The target is 50S ribosomal protein L7ae from Monoglobus.

Target sequence: MSDEKLLRFIGLAMKAGKLMLGDGRAVESIRAGKAKLVLISKDASDNTKKKYRNMCEYRNLKLLDIFSDRNEFGQCIGRDFAVVAAVEDDGFAKRIVELAERVDE

Starting nanobody, numbered sequentially along the chain: QVQLVESGGGLVQPGGSLRLSCAASGFTLGLNLDSWVRQAPGEGFEWVSSIDNDGERYDGDSAKGRFTTSRDDAKNTLYLQMSNLQPEDTGVYYCATVLRTSGGRFYFSWGQGTQVTVSS

Folding the sequences together gives this model.
């Protein structure tokens, strides 16, 4: 399911400083209106998924659950694991969505 | 030993053109995602354009219609052909690549950058 090209592009976004990694930073980014896209691993808890679904729906933000698990998410950004991140850049966000839609077809 | 060296920047007038080069050593371009990003003074990084291992190009809004990324595999070199440059394109341009380690973790490499200044 996860596309290598998509994962590499997300890694570039992290290197460019456009990924606000983790629950605390993601919530802060969403509430401040800086987030353009939210990424979540498919193995996040039901409570975590509900939390971010509600937050994103309220603010008309897209939420993508594109990582098979937290290890895949973490590895693509140079970490052991990751559950959630906010993307704070329109250019990166738009392209991530486009790449994710290609994988789904 | 992994190194990316950008060159080809300079001072140009609005409407002008430049061709940036990025020579890679210690690894092979074209097996990964190779990208151009830029940073204006006092600002964060902006994605410009990428080319993947299949040769497919992905352009950011700033590059659309004006910039063309290409790769010469024989020279192990990434290029950015820029046309119709405007003052807003002023900044340091970096080439970047994302490699996968044998353990599956991504490794990021990034050059020192080349300055592009668009001013009359």

All structures and effects below are computed predictions, and none has been confirmed by experiment.

## Step 1: p.Phe106Trp

The starting nanobody is the first reference, the design to beat. Its CDR3 residue Phe106 lies against the target's Leu7, Arg8 and Cys76 and makes a backbone hydrogen bond with Gln75. With p.Phe106Trp, the predicted interaction gains strength, and this variant becomes the reference.

Trp106 keeps those three partners and rests against Gln75 in place of the hydrogen bond. Neighbouring Arg105 lets go of the target's Gly78, Arg79 and Asp80. The larger ring probably covers this helical patch well enough to outweigh those losses.

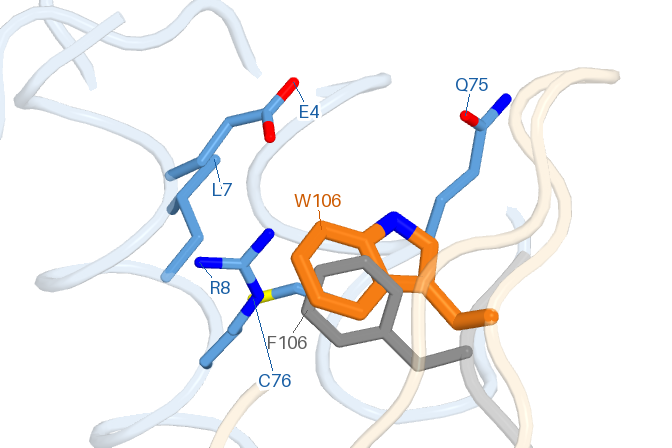
The p.Phe106Trp site, with the old side chain in gray, the new one in orange, and target residues Glu4, Leu7, Arg8, Gln75 and Cys76 in blue. In every panel, a dashed line is a polar contact in that particular model; some don't hold up in repeat predictions, and the text doesn't count them.

## Step 2: p.Arg100His

Arg100 in CDR3 forms a salt bridge with the target's Glu4. The substitution p.Arg100His likely makes the binder neither tighter nor looser, so the reference stays.

The shorter, mostly neutral histidine finds no lasting partner. Elsewhere, binder Arg105 regains target Asp80 and binder Trp106 forms the backbone bond to Gln75, while binder Val98 leaves target Leu12. Either the Glu4 bridge is worth little or these shifts offset its loss.

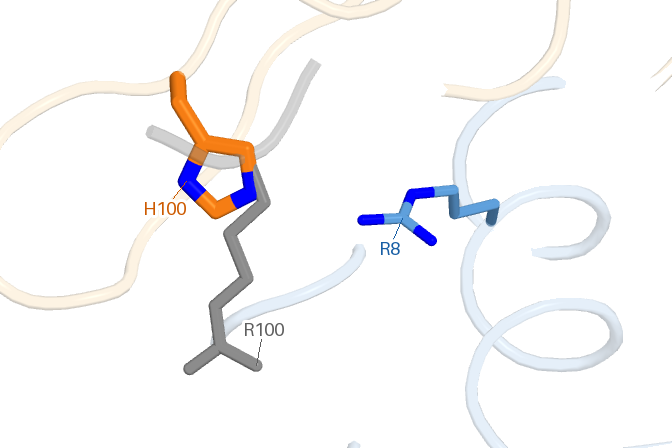
The p.Arg100His site near target Arg8, with the old binder superimposed on the new pose.

## Step 3: p.Arg100Tyr

Here the same arginine, paired with the target's Glu4, gives way to a larger ring. Against the reference, p.Arg100Tyr ties on predicted affinity and is not kept.

Tyr100 also makes no consistent contact. The binder's Arg105 again finds Asp80, its Trp106 reaches Gly11 and its Phe108 reaches Arg8, while its Val98 loses Leu12. Two ties suggest that the charge at position 100 is dispensable.

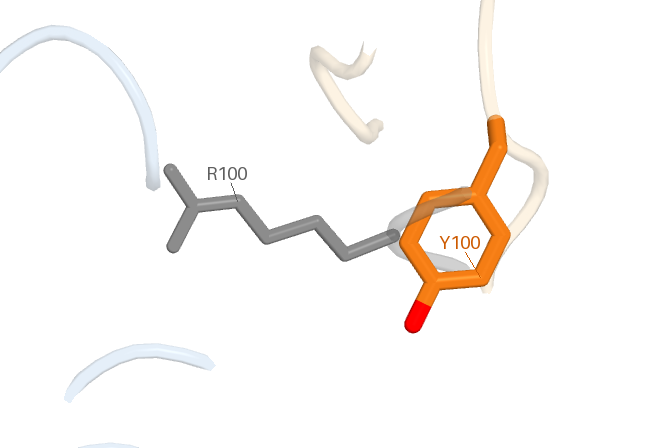
The p.Arg100Tyr site, with the old binder superimposed on the new pose.

## Step 4: p.Phe108Asp

In the reference, CDR3 residue Phe108 sits over Gly11 in a target helix. Introducing p.Phe108Asp is predicted to impair binding, and the phenylalanine stays.

Asp108 touches the target's Lys15 without forming a salt bridge, and binder Trp106 loses target Leu7. Glycine leaves the helix surface open for a flat ring, which a small, charged side chain probably cannot replace.

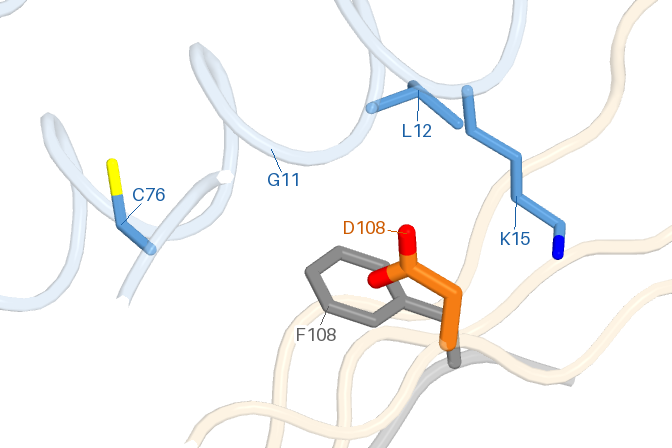
The p.Phe108Asp site with target Gly11, Leu12, Lys15 and Cys76.

## Step 5: p.Glu56Tyr

Glu56 in CDR2 makes a salt bridge with the target's Arg102. Once p.Glu56Tyr is in place, the binder is expected to hold the target more loosely, so the reference is unchanged.

Tyr56 has no stable partner. Binder Val98 leaves Leu12, and gains in CDR3 (Arg105 with target Arg79 and Asp80, Trp106 with the Gln75 backbone) do not compensate. This arginine-rich part of the target seems to favor a negative charge.

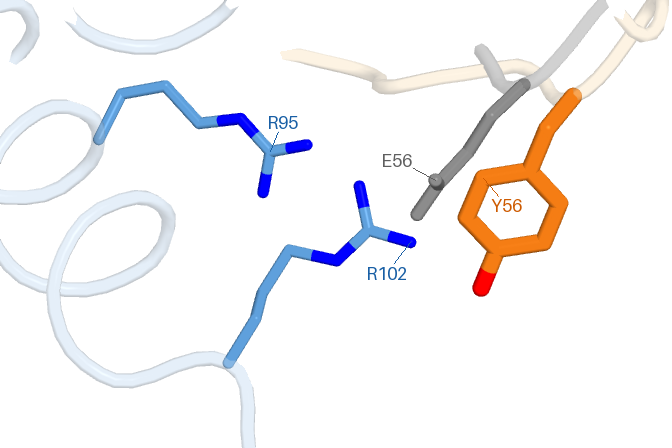
The p.Glu56Tyr site with target Arg95 and Arg102.

## Step 6: p.Tyr58Leu

Tyr58, also in CDR2, leans on the target's Arg95 and Leu99. Consider p.Tyr58Leu, which tends to worsen predicted binding and is set aside.

Leu58 keeps Leu99 but loses Arg95, which instead hydrogen-bonds to the backbone of binder Asp59. Binder Arg100 comes close to the like-charged target Arg8, and binder Val98 loses Leu12. A purely nonpolar side chain may be a poor neighbour for Arg95.

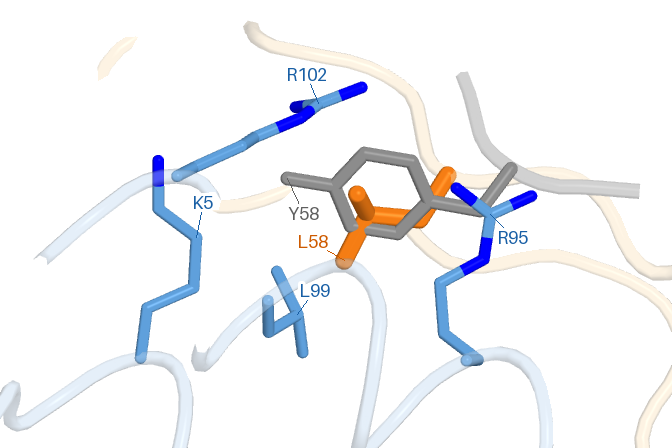
The p.Tyr58Leu site with target Lys5, Arg95, Leu99 and Arg102.

## Step 7: p.Ser35Pro

Ser35, at the end of CDR1, touches the target's Leu12. The modelled interaction of the p.Ser35Pro variant loses strength against the reference, so serine is retained.

Pro35 still touches Leu12, while binder Val98 no longer does, but that loss also appears in variants that tie. Proline restricts the backbone and lacks an amide hydrogen, so it may distort the strand supporting this surface.

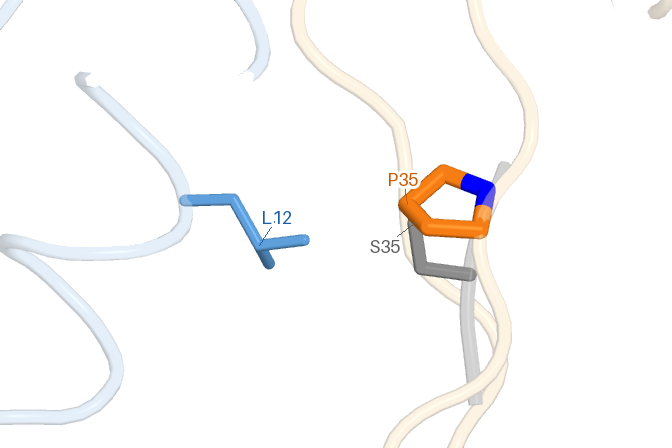
The p.Ser35Pro site with target Leu12.

## Step 8: p.Tyr58Lys

This step puts a positive charge where the binder's Tyr58 meets target Arg95 and Leu99. By prediction, p.Tyr58Lys makes a much looser binder, and it is dropped.

Lys58 lies along Arg95, bringing like charges together, and gives up Leu99. Binder Trp106 gains the Gln75 backbone bond and binder Val98 loses Leu12. Repulsion is the likely reason that lysine costs more than leucine.

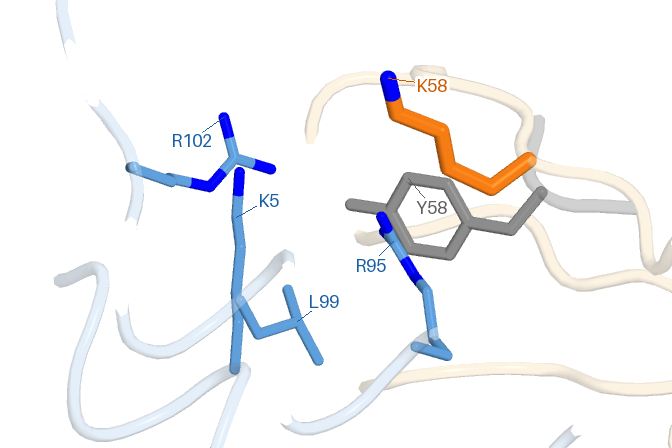
The p.Tyr58Lys site with target Lys5, Arg95, Leu99 and Arg102.

## Step 9: p.Tyr58Ser

Now the same tyrosine, resting on target Arg95 and Leu99, is cut back to a small polar residue. Against the reference, p.Tyr58Ser wins on predicted affinity and becomes the new reference.

Ser58 touches Arg95 but not Leu99, and nothing else shifts, so added contacts do not explain the gain. One reading fits all three replacements: Arg95 prefers a small, polar, uncharged neighbour, and reaching Leu99 matters little.

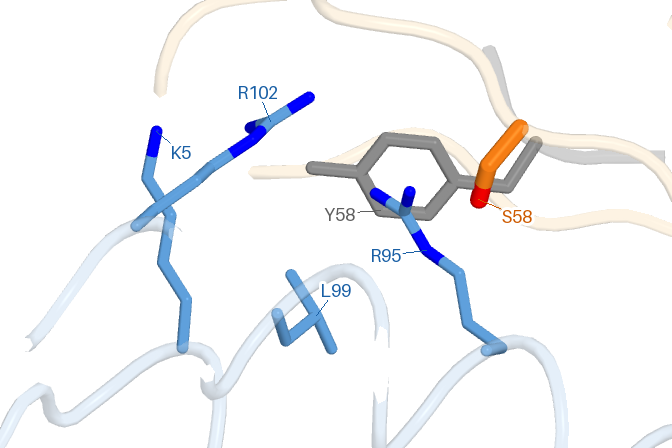
The p.Tyr58Ser site with target Lys5, Arg95, Leu99 and Arg102.

## Step 10: p.Trp106Phe

With Ser58 in place, this step restores the original residue where the binder's Trp106 covers target Leu7, Arg8, Gln75 and Cys76. In this binder, p.Trp106Phe is predicted to impair binding, so tryptophan stays.

Phe106 keeps Leu7, Arg8 and Cys76 and returns to the backbone bond with Gln75. Binder Asn32 picks up target Arg8, and binder Arg105 recovers Asp80, yet these do not make up the difference. The larger ring is thus favored in two backgrounds, probably for the surface it covers.

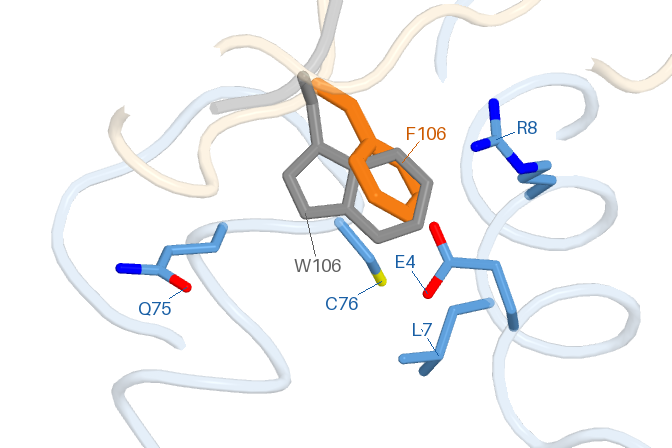
The p.Trp106Phe site with target Glu4, Leu7, Arg8, Gln75 and Cys76.

## Step 11: p.Thr101Asp

Thr101 in CDR3 has no regular contact with the target. With p.Thr101Asp, the binder is expected to bind as before, and the reference stands.

Asp101 finds no partner either. Even against a target rich in lysine and arginine, an added acid apparently needs one within reach to help.

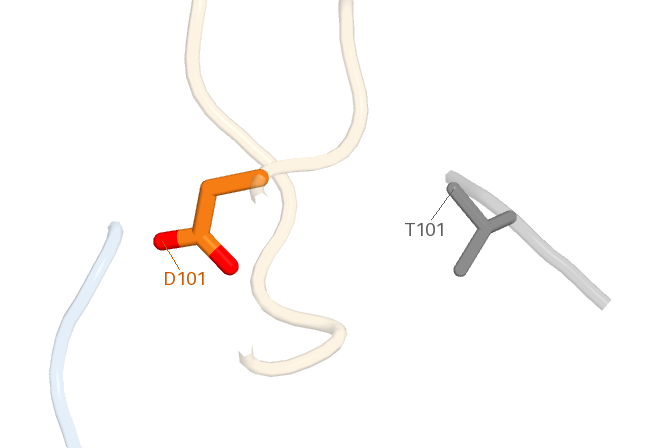
The p.Thr101Asp site, with the old binder superimposed on the new pose.

## Step 12: p.Leu31Arg

Leu31 in CDR1 only grazes the target's Arg8. Consider p.Leu31Arg, which tends to leave predicted binding alone and is not carried forward.

Arg31 remains just as marginal. Binder Asn32 gains a hydrogen bond to Arg8, while binder Trp110 loses target Ala16. The new charge probably stays far enough from Arg8 to escape a penalty.

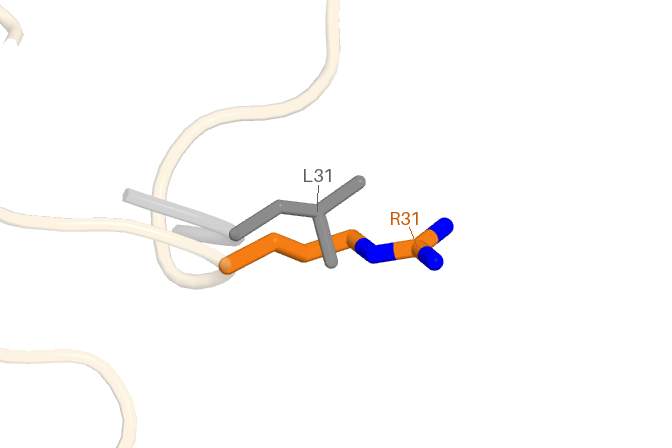
A close-up of the p.Leu31Arg site.

## Step 13: p.Gly103Ser

Gly103 in CDR3 makes no persistent contact with the target. The computed interaction of the p.Gly103Ser variant keeps the strength of the reference, which remains in place.

Ser103 is equally unengaged and other contacts are unchanged, suggesting that this part of the loop has room for a small side chain.

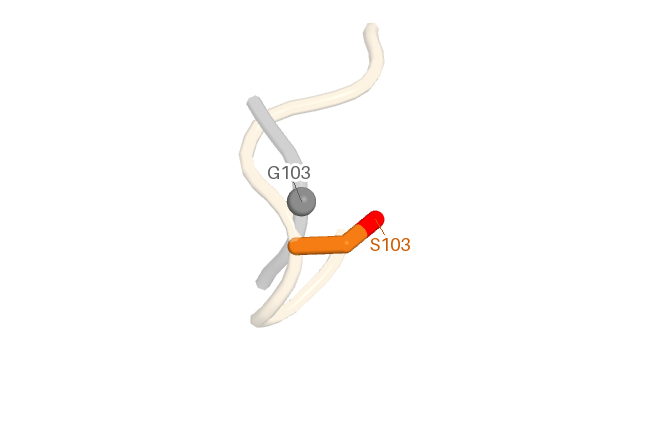
A close-up of the p.Gly103Ser site.

## Step 14: p.Ala96Gln

Ala96, at the base of CDR3, just brushes the target's Leu12. The substitution p.Ala96Gln likely makes the binder far looser, so alanine is kept.

Gln96 presses against Leu12, and the binder's framework residue Trp110 loses target Ala16. A long polar side chain probably crowds this nonpolar spot and buries an amide that lacks good partners.

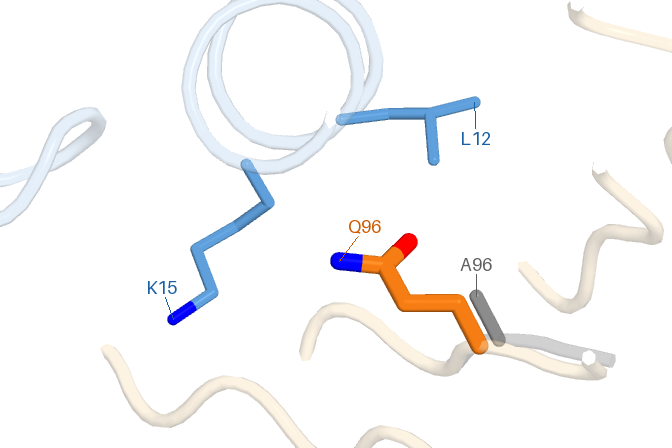
The p.Ala96Gln site with target Leu12 and Lys15.

## Step 15: p.Asn32Thr

Asn32 in CDR1 hydrogen-bonds to the target's Arg8 in the starting design but has no firm contact in the current reference. Against that reference, p.Asn32Thr wins on predicted affinity and takes its place.

Thr32 has no lasting target contact either; the changes appear in CDR2. Binder Asp52 moves its salt bridge from target Lys5 to Arg8 while still resting against Lys5, and binder Glu56 gains a bridge to target Arg95. The effect is probably indirect, perhaps through a loop adjustment that positions these acids better.

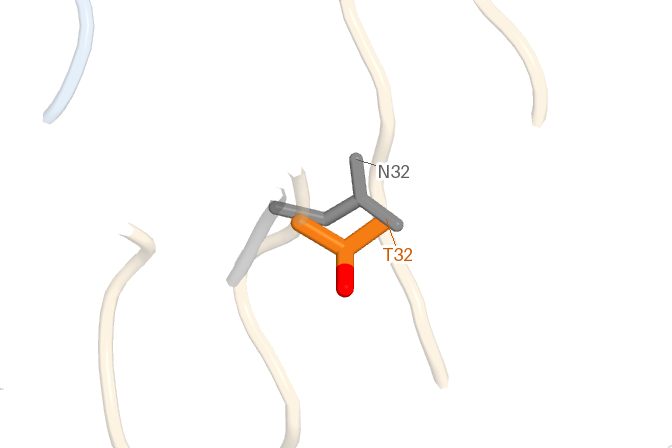
A close-up of the p.Asn32Thr site.

## Step 16: p.Phe108His

The binder's Phe108 now lies against target Gly11 and Lys15. Introducing p.Phe108His has no appreciable effect on predicted binding, and the reference is retained.

His108 keeps both contacts and adds a hydrogen bond to the backbone of target Cys76. Alongside the aspartate result, this suggests that a flat ring matters here and that some polarity is acceptable.

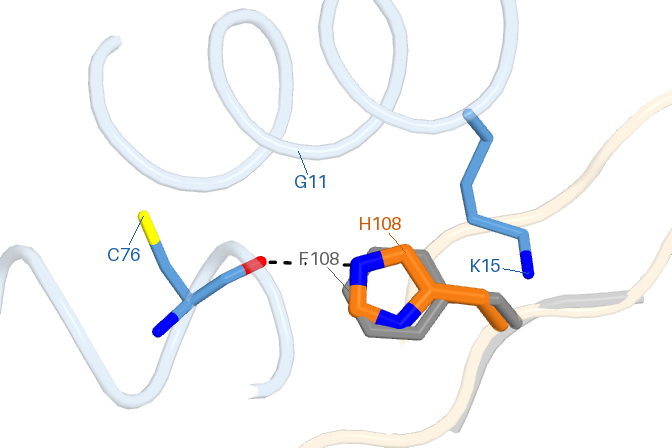
The p.Phe108His site with target Gly11, Lys15 and Cys76.

## The best design

The best design is p.Asn32Thr/p.Tyr58Ser/p.Phe106Trp. It is predicted to bind far better than the starting nanobody, with a confidently modelled interface in which binder Ser58 also hydrogen-bonds to target Arg95.

Its sequence: QVQLVESGGGLVQPGGSLRLSCAASGFTLGLTLDSWVRQAPGEGFEWVSSIDNDGERSDGDSAKGRFTTSRDDAKNTLYLQMSNLQPEDTGVYYCATVLRTSGGRWYFSWGQGTQVTVSS

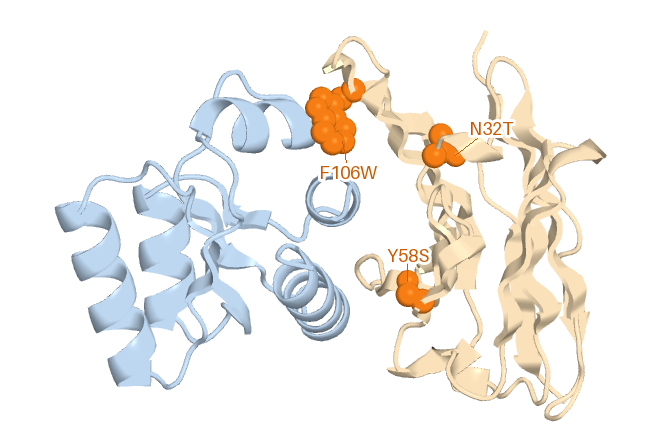
The whole complex, with the target in pale blue, the binder in pale orange and the side chains that differ from the start as orange spheres.

## What this target wants

The predictions favor rings against the target helix that carries Leu7, Arg8 and Gly11. On the binder, that means tryptophan at 106, which also reaches target Gln75 and Cys76, and phenylalanine or histidine at 108. Binder Leu33, Phe45, Trp47, Val98 and Trp110 supply further nonpolar contact, though none is varied here.

Facing the target's Lys5, Arg8, Arg95 and Arg102, the predictions favor an acidic CDR2. The binder's Asp52, Asp54 and Glu56 all form salt bridges, as does framework Asp61 with target Lys94, but only Glu56 is tested by replacement. Small polar residues do best at binder positions 58 (serine) and 32 (threonine), the latter apparently acting indirectly. Binder positions 31, 100, 101 and 103 tolerate the substitutions tried.

The predictions argue most strongly against lysine at binder position 58, beside target Arg95, and glutamine at 96, where alanine fits next to target Leu12. They also disfavor proline at 35, tyrosine at 56, leucine at 58 and aspartate at 108.